Side-chain changes in a nanobody designed against prephenate dehydrogenase

The starting design is a 125-residue nanobody (VHH) modelled against two helical stretches and a loop of prephenate dehydrogenase from Planctobacterium marinum. All structures and binding effects described here are computed, and none was measured.

Target sequence, possibly a single domain of the protein: MDAVLEKLNENLQVLYRRAVDADSALDQLSSQGKAKHKAIFPADAGFTVTSERFAPYIAELSNDISDMQAMGAEADKTAALSAVVKKMESLFVTLAQFKGVLAES

Starting nanobody: EVQLVESGGGLVQPGGSLRLSCAASGVTEPVFLAGWFRQAPGKGREFVATHSTSGSSSRTNYADSVKGRFTISRDNAGNSVYLQMNSLRAEDTAVYYCLFMLRPRSKSPENFHYWGQGTQVTVSS

The predicted pose of the binder on its target:
């Protein structure tokens, strides 16, 4: 479990760096009047936050990992881990797609 | 070393107000996001509010359950974040935790997110 949590935190750091860059690009587009005002993920995508920027979704992941770490060593963390991984995968995919869109402009 | 200290919790009657503060010390990187999460007895910790900044712009997000009643704000001079809680309800009873996320440095895996120890808010008649 400790090795899994370490890997999750490493992936969170990668997502966080990409989210910071993506949010900066979104802010720049907004200042140029080119932004679309739409949430990054729909309400039914498994996230509890809804935002037009990536940062709040990274904060939710940080919270989810913290909650999982706070569970006792004897607790079954399978469902929590699956939920975190799904959220991470969704963020990796969406950030890569967004970066691809920026490169084509 | 970054340390976060929450304050301002307490016992309040339904309909009342409280103002939570979270003071950060040891911050040497720009704060990308500050936020509040809460944990009610027997539940997981849930999103309440976030405040993020990029350049001169800022953005807030709120959980639906607190929208219109809670306001997040930040004091740039003191590296503090605040949560003004109005029209409090029994279901707002929880331990409230602050979160700071700092802009990452490029070359090493460093702690970029920091959590406070929590402050208790109890809404009861």
């Amino acid at each position: 479990m400790d090795a899994v949590l370490e890997k999750l935190n490493e992936n969170l750091q990668v997502l966080y760096r990409r989210a910071v860059d993506a949010d900066s690009a979104l802010d720049q587009l907004s200042s140029q009047g080119k932004a679309k005002h739409k949430a990054i993920f729909p309400a039914d995508a498994g996230f509890t936050v809804t935002s037009e920027r990536f940062a709040p979704y990274i904060a939710e992941l940080s919270n989810d990992i913290s909650d999982m770490q706070a569970m006792g060593a004897e607790a079954d963390k399978t469902a929590a881990l699956s939920a975190v991984v799904k959220k991470m995968e969704s963020l990796f995919v969406t950030l890569a797609q967004f970066k691809g869109v920026l490169a084509e402009s | 070393e970054v340390q976060l200290v929450e304050s301002g919790g307490g016992l309040v009657q339904p309909g009342g107000s409280l103002r939570l503060s979270c003071a950060a010390s040891g911050v040497t990187e720009p704060v990308f996001l500050a936020g509040w999460f809460r944990q009610a007895p027997g539940k997981g910790r849930e999103f309440v509010a976030t405040h993020s900044t990029s350049g001169s712009s800022s953005r807030t997000n709120y959980a639906d359950s607190v929208k219109g009643r809670f306001t997040i704000s930040r004091d740039n001079a003191g590296n503090s974040v605040y949560l003004q809680m109005n029209s409090l309800r029994a279901e707002d009873t929880a331990v409230y935790y602050c979160l700071f996320m700092l802009r990452p440095r490029s070359k090493s895996p460093e702690n970029f997110h920091y959590w406070g120890q929590g402050t208790q808010v109890t809404v009861s008649s």

Numbering runs sequentially along each chain, with no antibody scheme. The nanobody's CDR3 lies along target L12, Q13, Y16 and R17 and reaches the other helix at A59 and S62. CDR1 covers target V20, D23, A55 and P56, while CDR2 meets target D27, E52 and R53. Framework residues add contacts at target V49 and from A59 to D67. Every replacement is made in the nanobody, and each variant is compared with the reference, the best design up to that point.

S106D, in CDR3, leaves predicted binding about level. The serine's backbone hydrogen-bonds to target R17, whereas the aspartate finds no lasting partner. An acid near an arginine might be expected to form a salt bridge, but none appears, and the old bond seems dispensable. The starting design remains the reference.

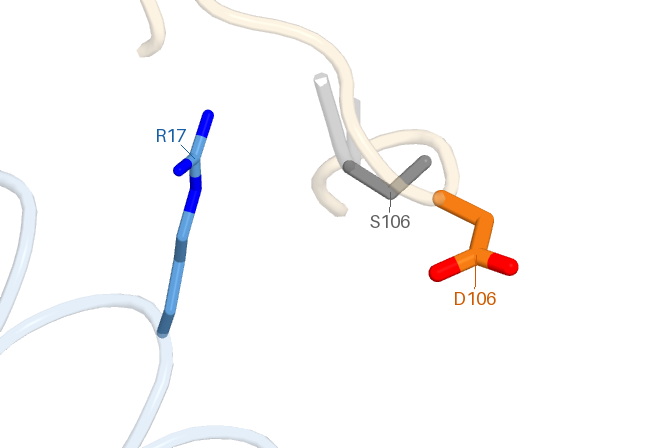
S106D beside target R17, with the old side chain in gray, the new one in orange and target residues in blue. The close-ups each come from a single predicted structure, whose polar contacts are dashed; the text counts only contacts that most of the models share.

F32L/L99R/P104G underperforms badly in silico and is dropped. In the reference, F32 of CDR1 rests against target Y16, V20, D23 and A55. In CDR3, L99 covers target A59 and P104 lies against target Y16 and R17. The variant cannot be placed reliably, so its contacts are unknown. A charge facing alanine or a loop loosened by glycine could each contribute.

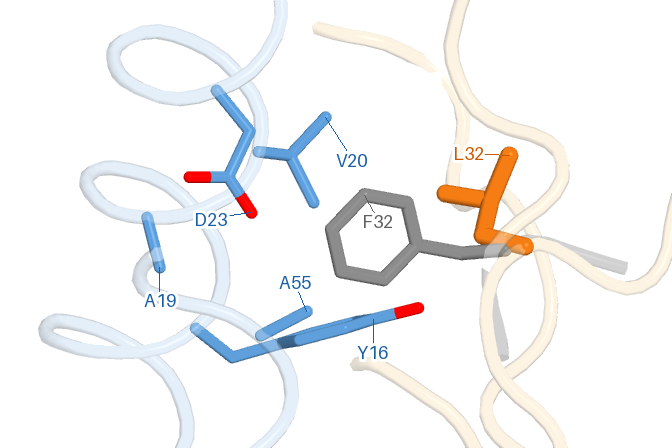
F32L near target Y16, A19, V20, D23 and A55.

For L33W/P109K/H113S, the predicted effect is strongly negative. L33 of CDR1 fits against target A55, P56 and A59, while in CDR3 P109 grazes target Q13 and H113 hydrogen-bonds to target S62. No dependable complex emerges. Tryptophan may be too bulky for the leucine's place, though the other replacements could matter as much.

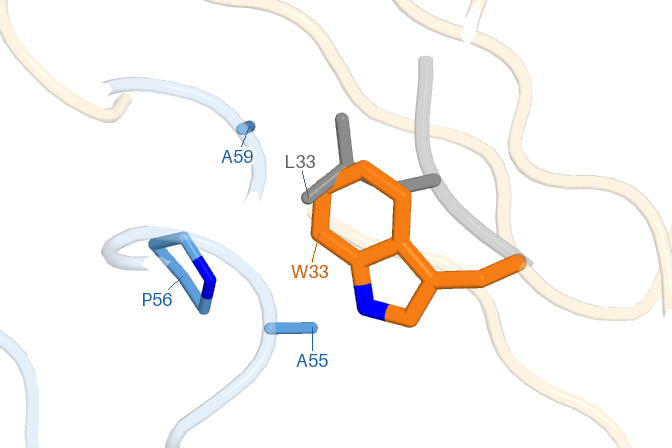
L33W with target A55, P56 and A59.

F32S/L102Y/P104W brings a large predicted loss. It removes the broad aromatic contact of F32 and puts big rings at two CDR3 positions beside target Y16, which L102 had engaged through its backbone. The binding mode becomes uncertain, leaving it open whether lost CDR1 contact or CDR3 crowding matters more.

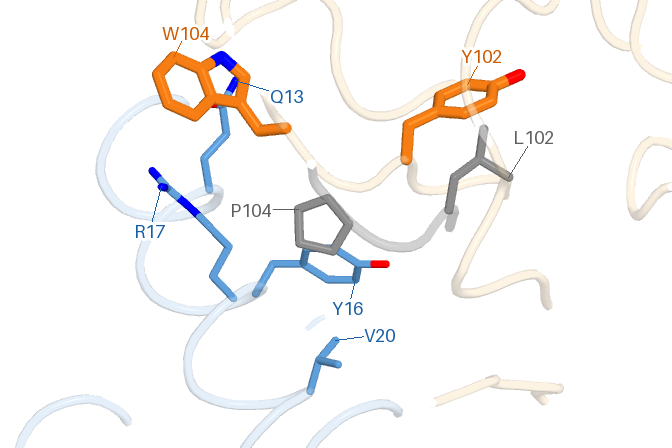
P104W and L102Y near target Q13, Y16, R17 and V20.

L99R/M101Y/E110P also falls far behind the reference in silico. M101 of CDR3 reaches between the helices to target Y16, I58 and A59, with L99 alongside, while E110 only brushes target Q13. The model finds no convincing arrangement for the variant. A charge and a rigid ring may be poorly suited to a nonpolar patch previously covered by aliphatic side chains.

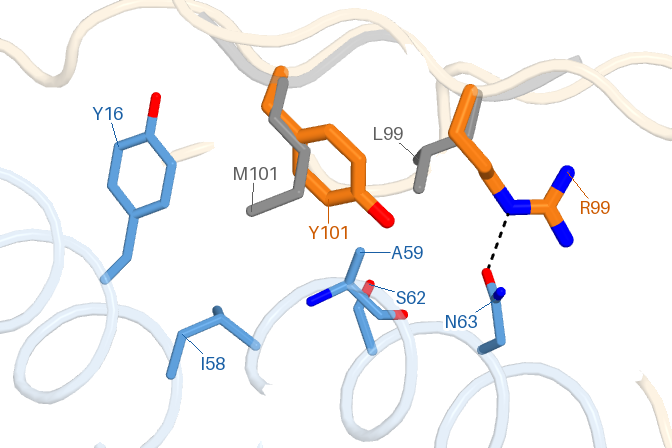
M101Y and L99R near target Y16, I58, A59, S62 and N63.

F112D alone produces a large predicted loss. The CDR3 phenylalanine lies across target L12, Q13 and Y16, and with aspartate there the nanobody has no well-defined placement. A short, charged side chain cannot cover leucine and tyrosine as a ring does, and burying it would strip away its water. This single replacement points to F112 as an anchor.

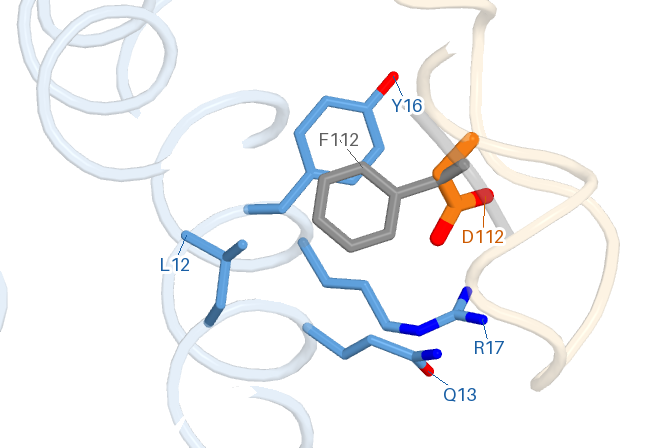
F112D with target L12, Q13, Y16 and R17.

F32N/H113Q outperforms the starting design in silico and becomes the reference. N32 retains only a faint touch on target Y16 and V20. Q113 preserves the hydrogen bond to target S62 and adds one to target N9, and the backbone bond to target Y16 from nanobody R103 gives way to one from M101. The glutamine's new bond may outweigh the reduced contact at position 32, but the replacements are not tested separately.

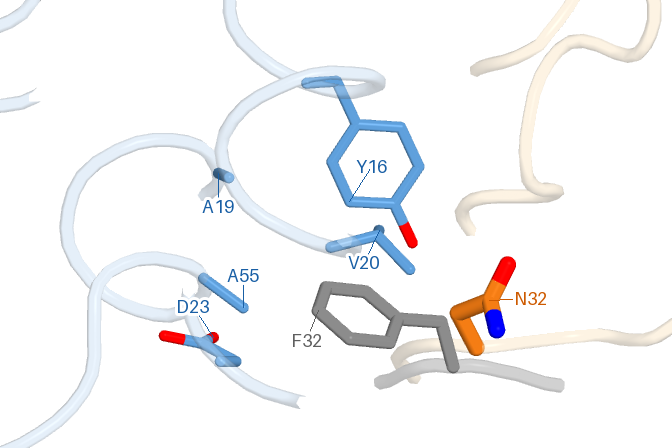
F32N near target Y16, A19, V20, D23 and A55.

N32L gives a predicted gain and is carried forward with Q113. Leucine settles against target V20, which asparagine scarcely reached, and framework R45 adds contact with target D67. The two side chains are similar in size, so the benefit plausibly comes from matching a nonpolar group to valine. It also suggests that leucine was not the main problem in F32L/L99R/P104G.

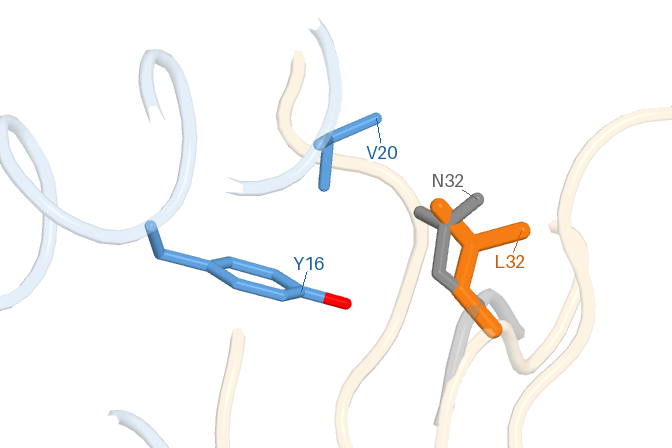
N32L beside target Y16 and V20.

With L32A/L99Q, the predicted effect is sharply negative, and the reference stands. Alanine shortens the side chain that met target V20, and glutamine puts a polar amide where leucine covered target A59. The complex is too uncertain to read contacts from, but both replacements reduce the hydrophobic surface on offer.

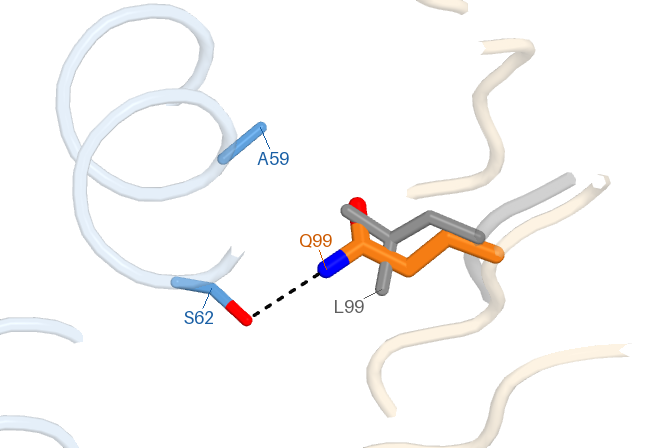
L99Q near target A59 and S62.

L99W/R103G underperforms by a wide margin in silico, again without a reliable placement. L99 had covered target A59, while R103 made only glancing contact with target Y16. Tryptophan is hydrophobic but may not fit here, and glycine may make CDR3 too flexible. Every variant replacing L99 has fared poorly, although each carried other changes.

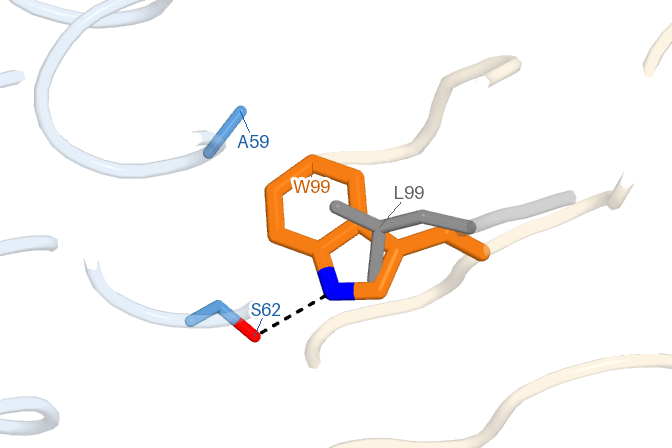
L99W near target A59 and S62.

M101L/P104G/E110S results in a large predicted loss. The nanobody adopts a different position, in which L101 keeps target Y16 but gives up the methionine's contacts with I58 and A59. G104 trades the proline's contact with target Y16, R17 and V20 for a backbone bond to Q13, and S110 meets target E6 instead of Q13. CDR1 moves toward target Y16 and away from V20 and A59. The new contacts apparently do not compensate for the weaker coverage of both helices.

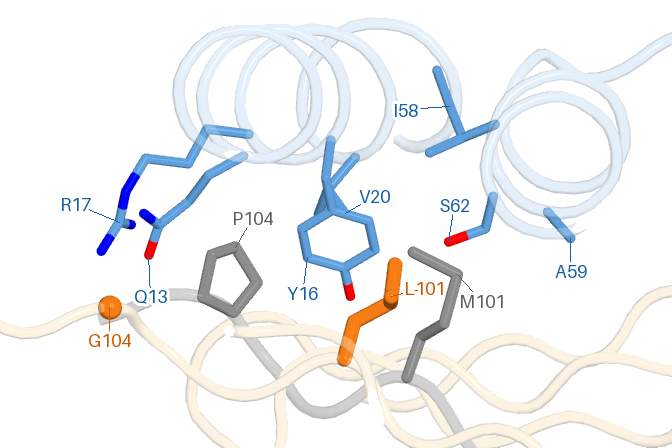
M101L and P104G among target Q13, Y16, R17, V20, I58, A59 and S62.

L32W/M101I/P104L yields a predicted gain, making it the new reference. Where leucine met only target V20, W32 spans Y16, A19, V20 and D23 on one helix and A55 and I58 on the other. I101 keeps contact with target Y16 and A59. L104 lies against target Y16 and forms backbone hydrogen bonds to Y16 and R17; unlike proline, it has an amide hydrogen to donate. Nanobody S106 and P109 also gain contacts, while F37, R45 and R105 lose some. The tryptophan's reach is an attractive explanation, but the credit belongs to the set.

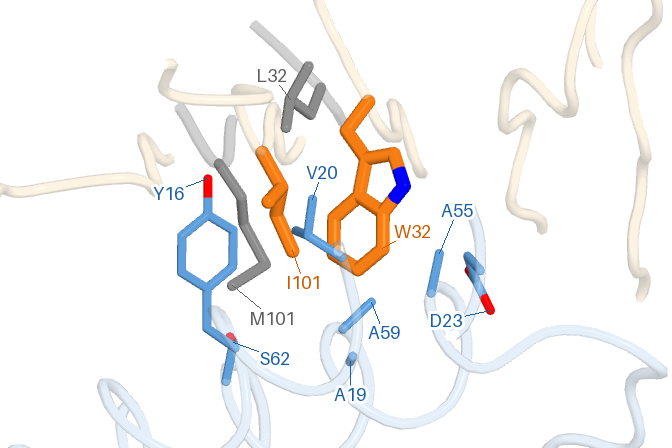
L32W and M101I among target Y16, A19, V20, D23, A55, A59 and S62.

S54M, in CDR2, has a strongly negative predicted effect. Serine hydrogen-bonds to target D27 and R53, whereas methionine merely leans against D27. Nanobody L104 also loses its side-chain contact with target Y16. This charged edge of the site seems to favor a small hydroxyl over added nonpolar bulk, and S54 is retained.

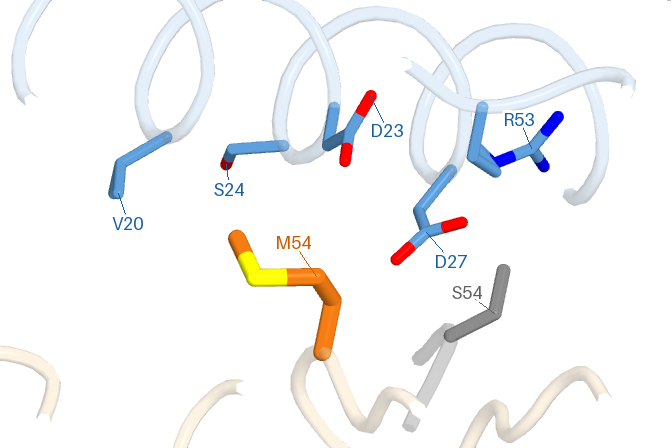
S54M near target V20, D23, S24, D27 and R53.

I101L/F112M underperforms heavily in silico. The nanobody is displaced, with L101 just skimming target A55 instead of meeting Y16 and A59, and M112 holding none of the ring's contacts with target L12, Q13 and Y16. W32 loses target D23, and L104 lets go of target Y16. Both replacements are hydrophobic, so shape probably matters, although their individual effects cannot be separated.

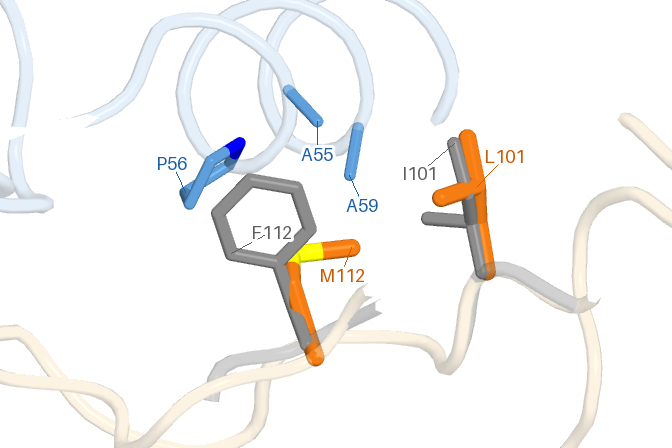
F112M and I101L, shown with target A55, P56 and A59.

For I101E/L104F/S108L, the predicted loss is large and no trustworthy complex forms. Glutamate brings a charge to the position facing target Y16 and A59, phenylalanine enlarges the residue beside target Y16 and R17, and leucine replaces a serine that only grazed target Q13. Burial of the acid is one plausible cause.

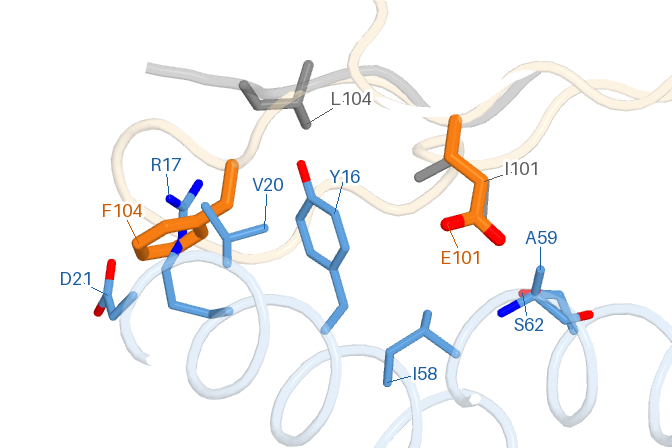
L104F and I101E near target Y16, R17, V20, D21, I58, A59 and S62.

L33Y/L104T/P109F comes out far below the reference in silico and is set aside. It alters the residues that meet target A55, P56 and A59 (L33), Y16 and R17 (L104), and Q13 (P109). The variant's placement is unresolved. As with L33W, a ring at position 33 may crowd the helix, but neither variant isolates that effect.

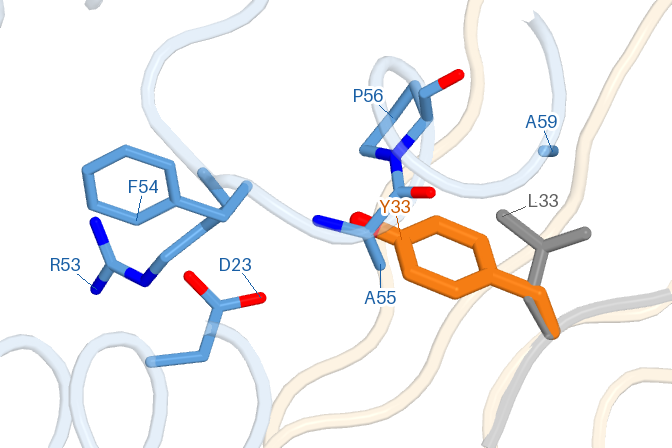
L33Y near target D23, R53, A55, P56 and A59.

The best design overall carries F32W/M101I/P104L/H113Q. It shows a large predicted gain over the start, and its interface is modelled with confidence.

Final nanobody: EVQLVESGGGLVQPGGSLRLSCAASGVTEPVWLAGWFRQAPGKGREFVATHSTSGSSSRTNYADSVKGRFTISRDNAGNSVYLQMNSLRAEDTAVYYCLFILRLRSKSPENFQYWGQGTQVTVSS

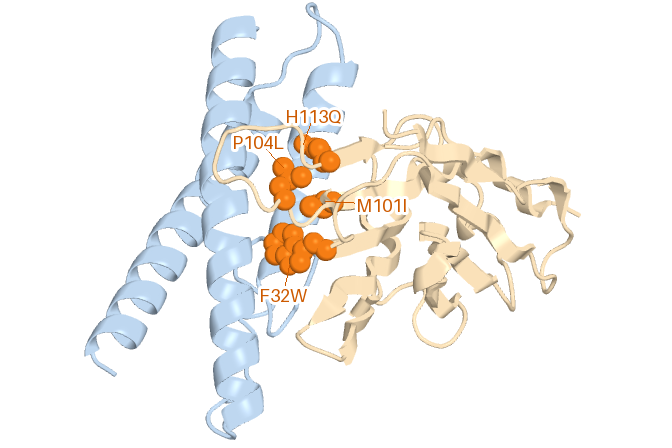
The final complex, with the target in pale blue, the nanobody in pale orange and side chains that differ from the start as orange spheres.

The predictions favor a binder that covers the largely nonpolar surface around target Y16, V20, A55 and A59. At nanobody position 32, leucine is preferred to asparagine, and the best design has a tryptophan bridging both helices. Aliphatic L33, L99 and I101 cover target A59, the aromatic ring of F112 covers target L12, Q13 and Y16, and the backbones of L102 and L104 hydrogen-bond to target Y16.

Around this core, the models favor polar partners: a small hydroxyl at position 54 for target D27 and R53, with R59 pairing with target E52 and R45 bonding to target N63, S66 and D67, though neither arginine was varied. Q113 arrived with a predicted gain, but its hydrogen bonds do not persist in the final model, so its role is uncertain. Position 106 tolerates aspartate without benefit.

The clearest things to avoid, according to the predictions, are an acid at position 112 and nonpolar bulk at position 54. Combined replacements also argue, less firmly, against charged or polar residues at 99 and 101, large rings at 33, 99, 101 and 104, leucine at 101, and glycine at 103 or 104.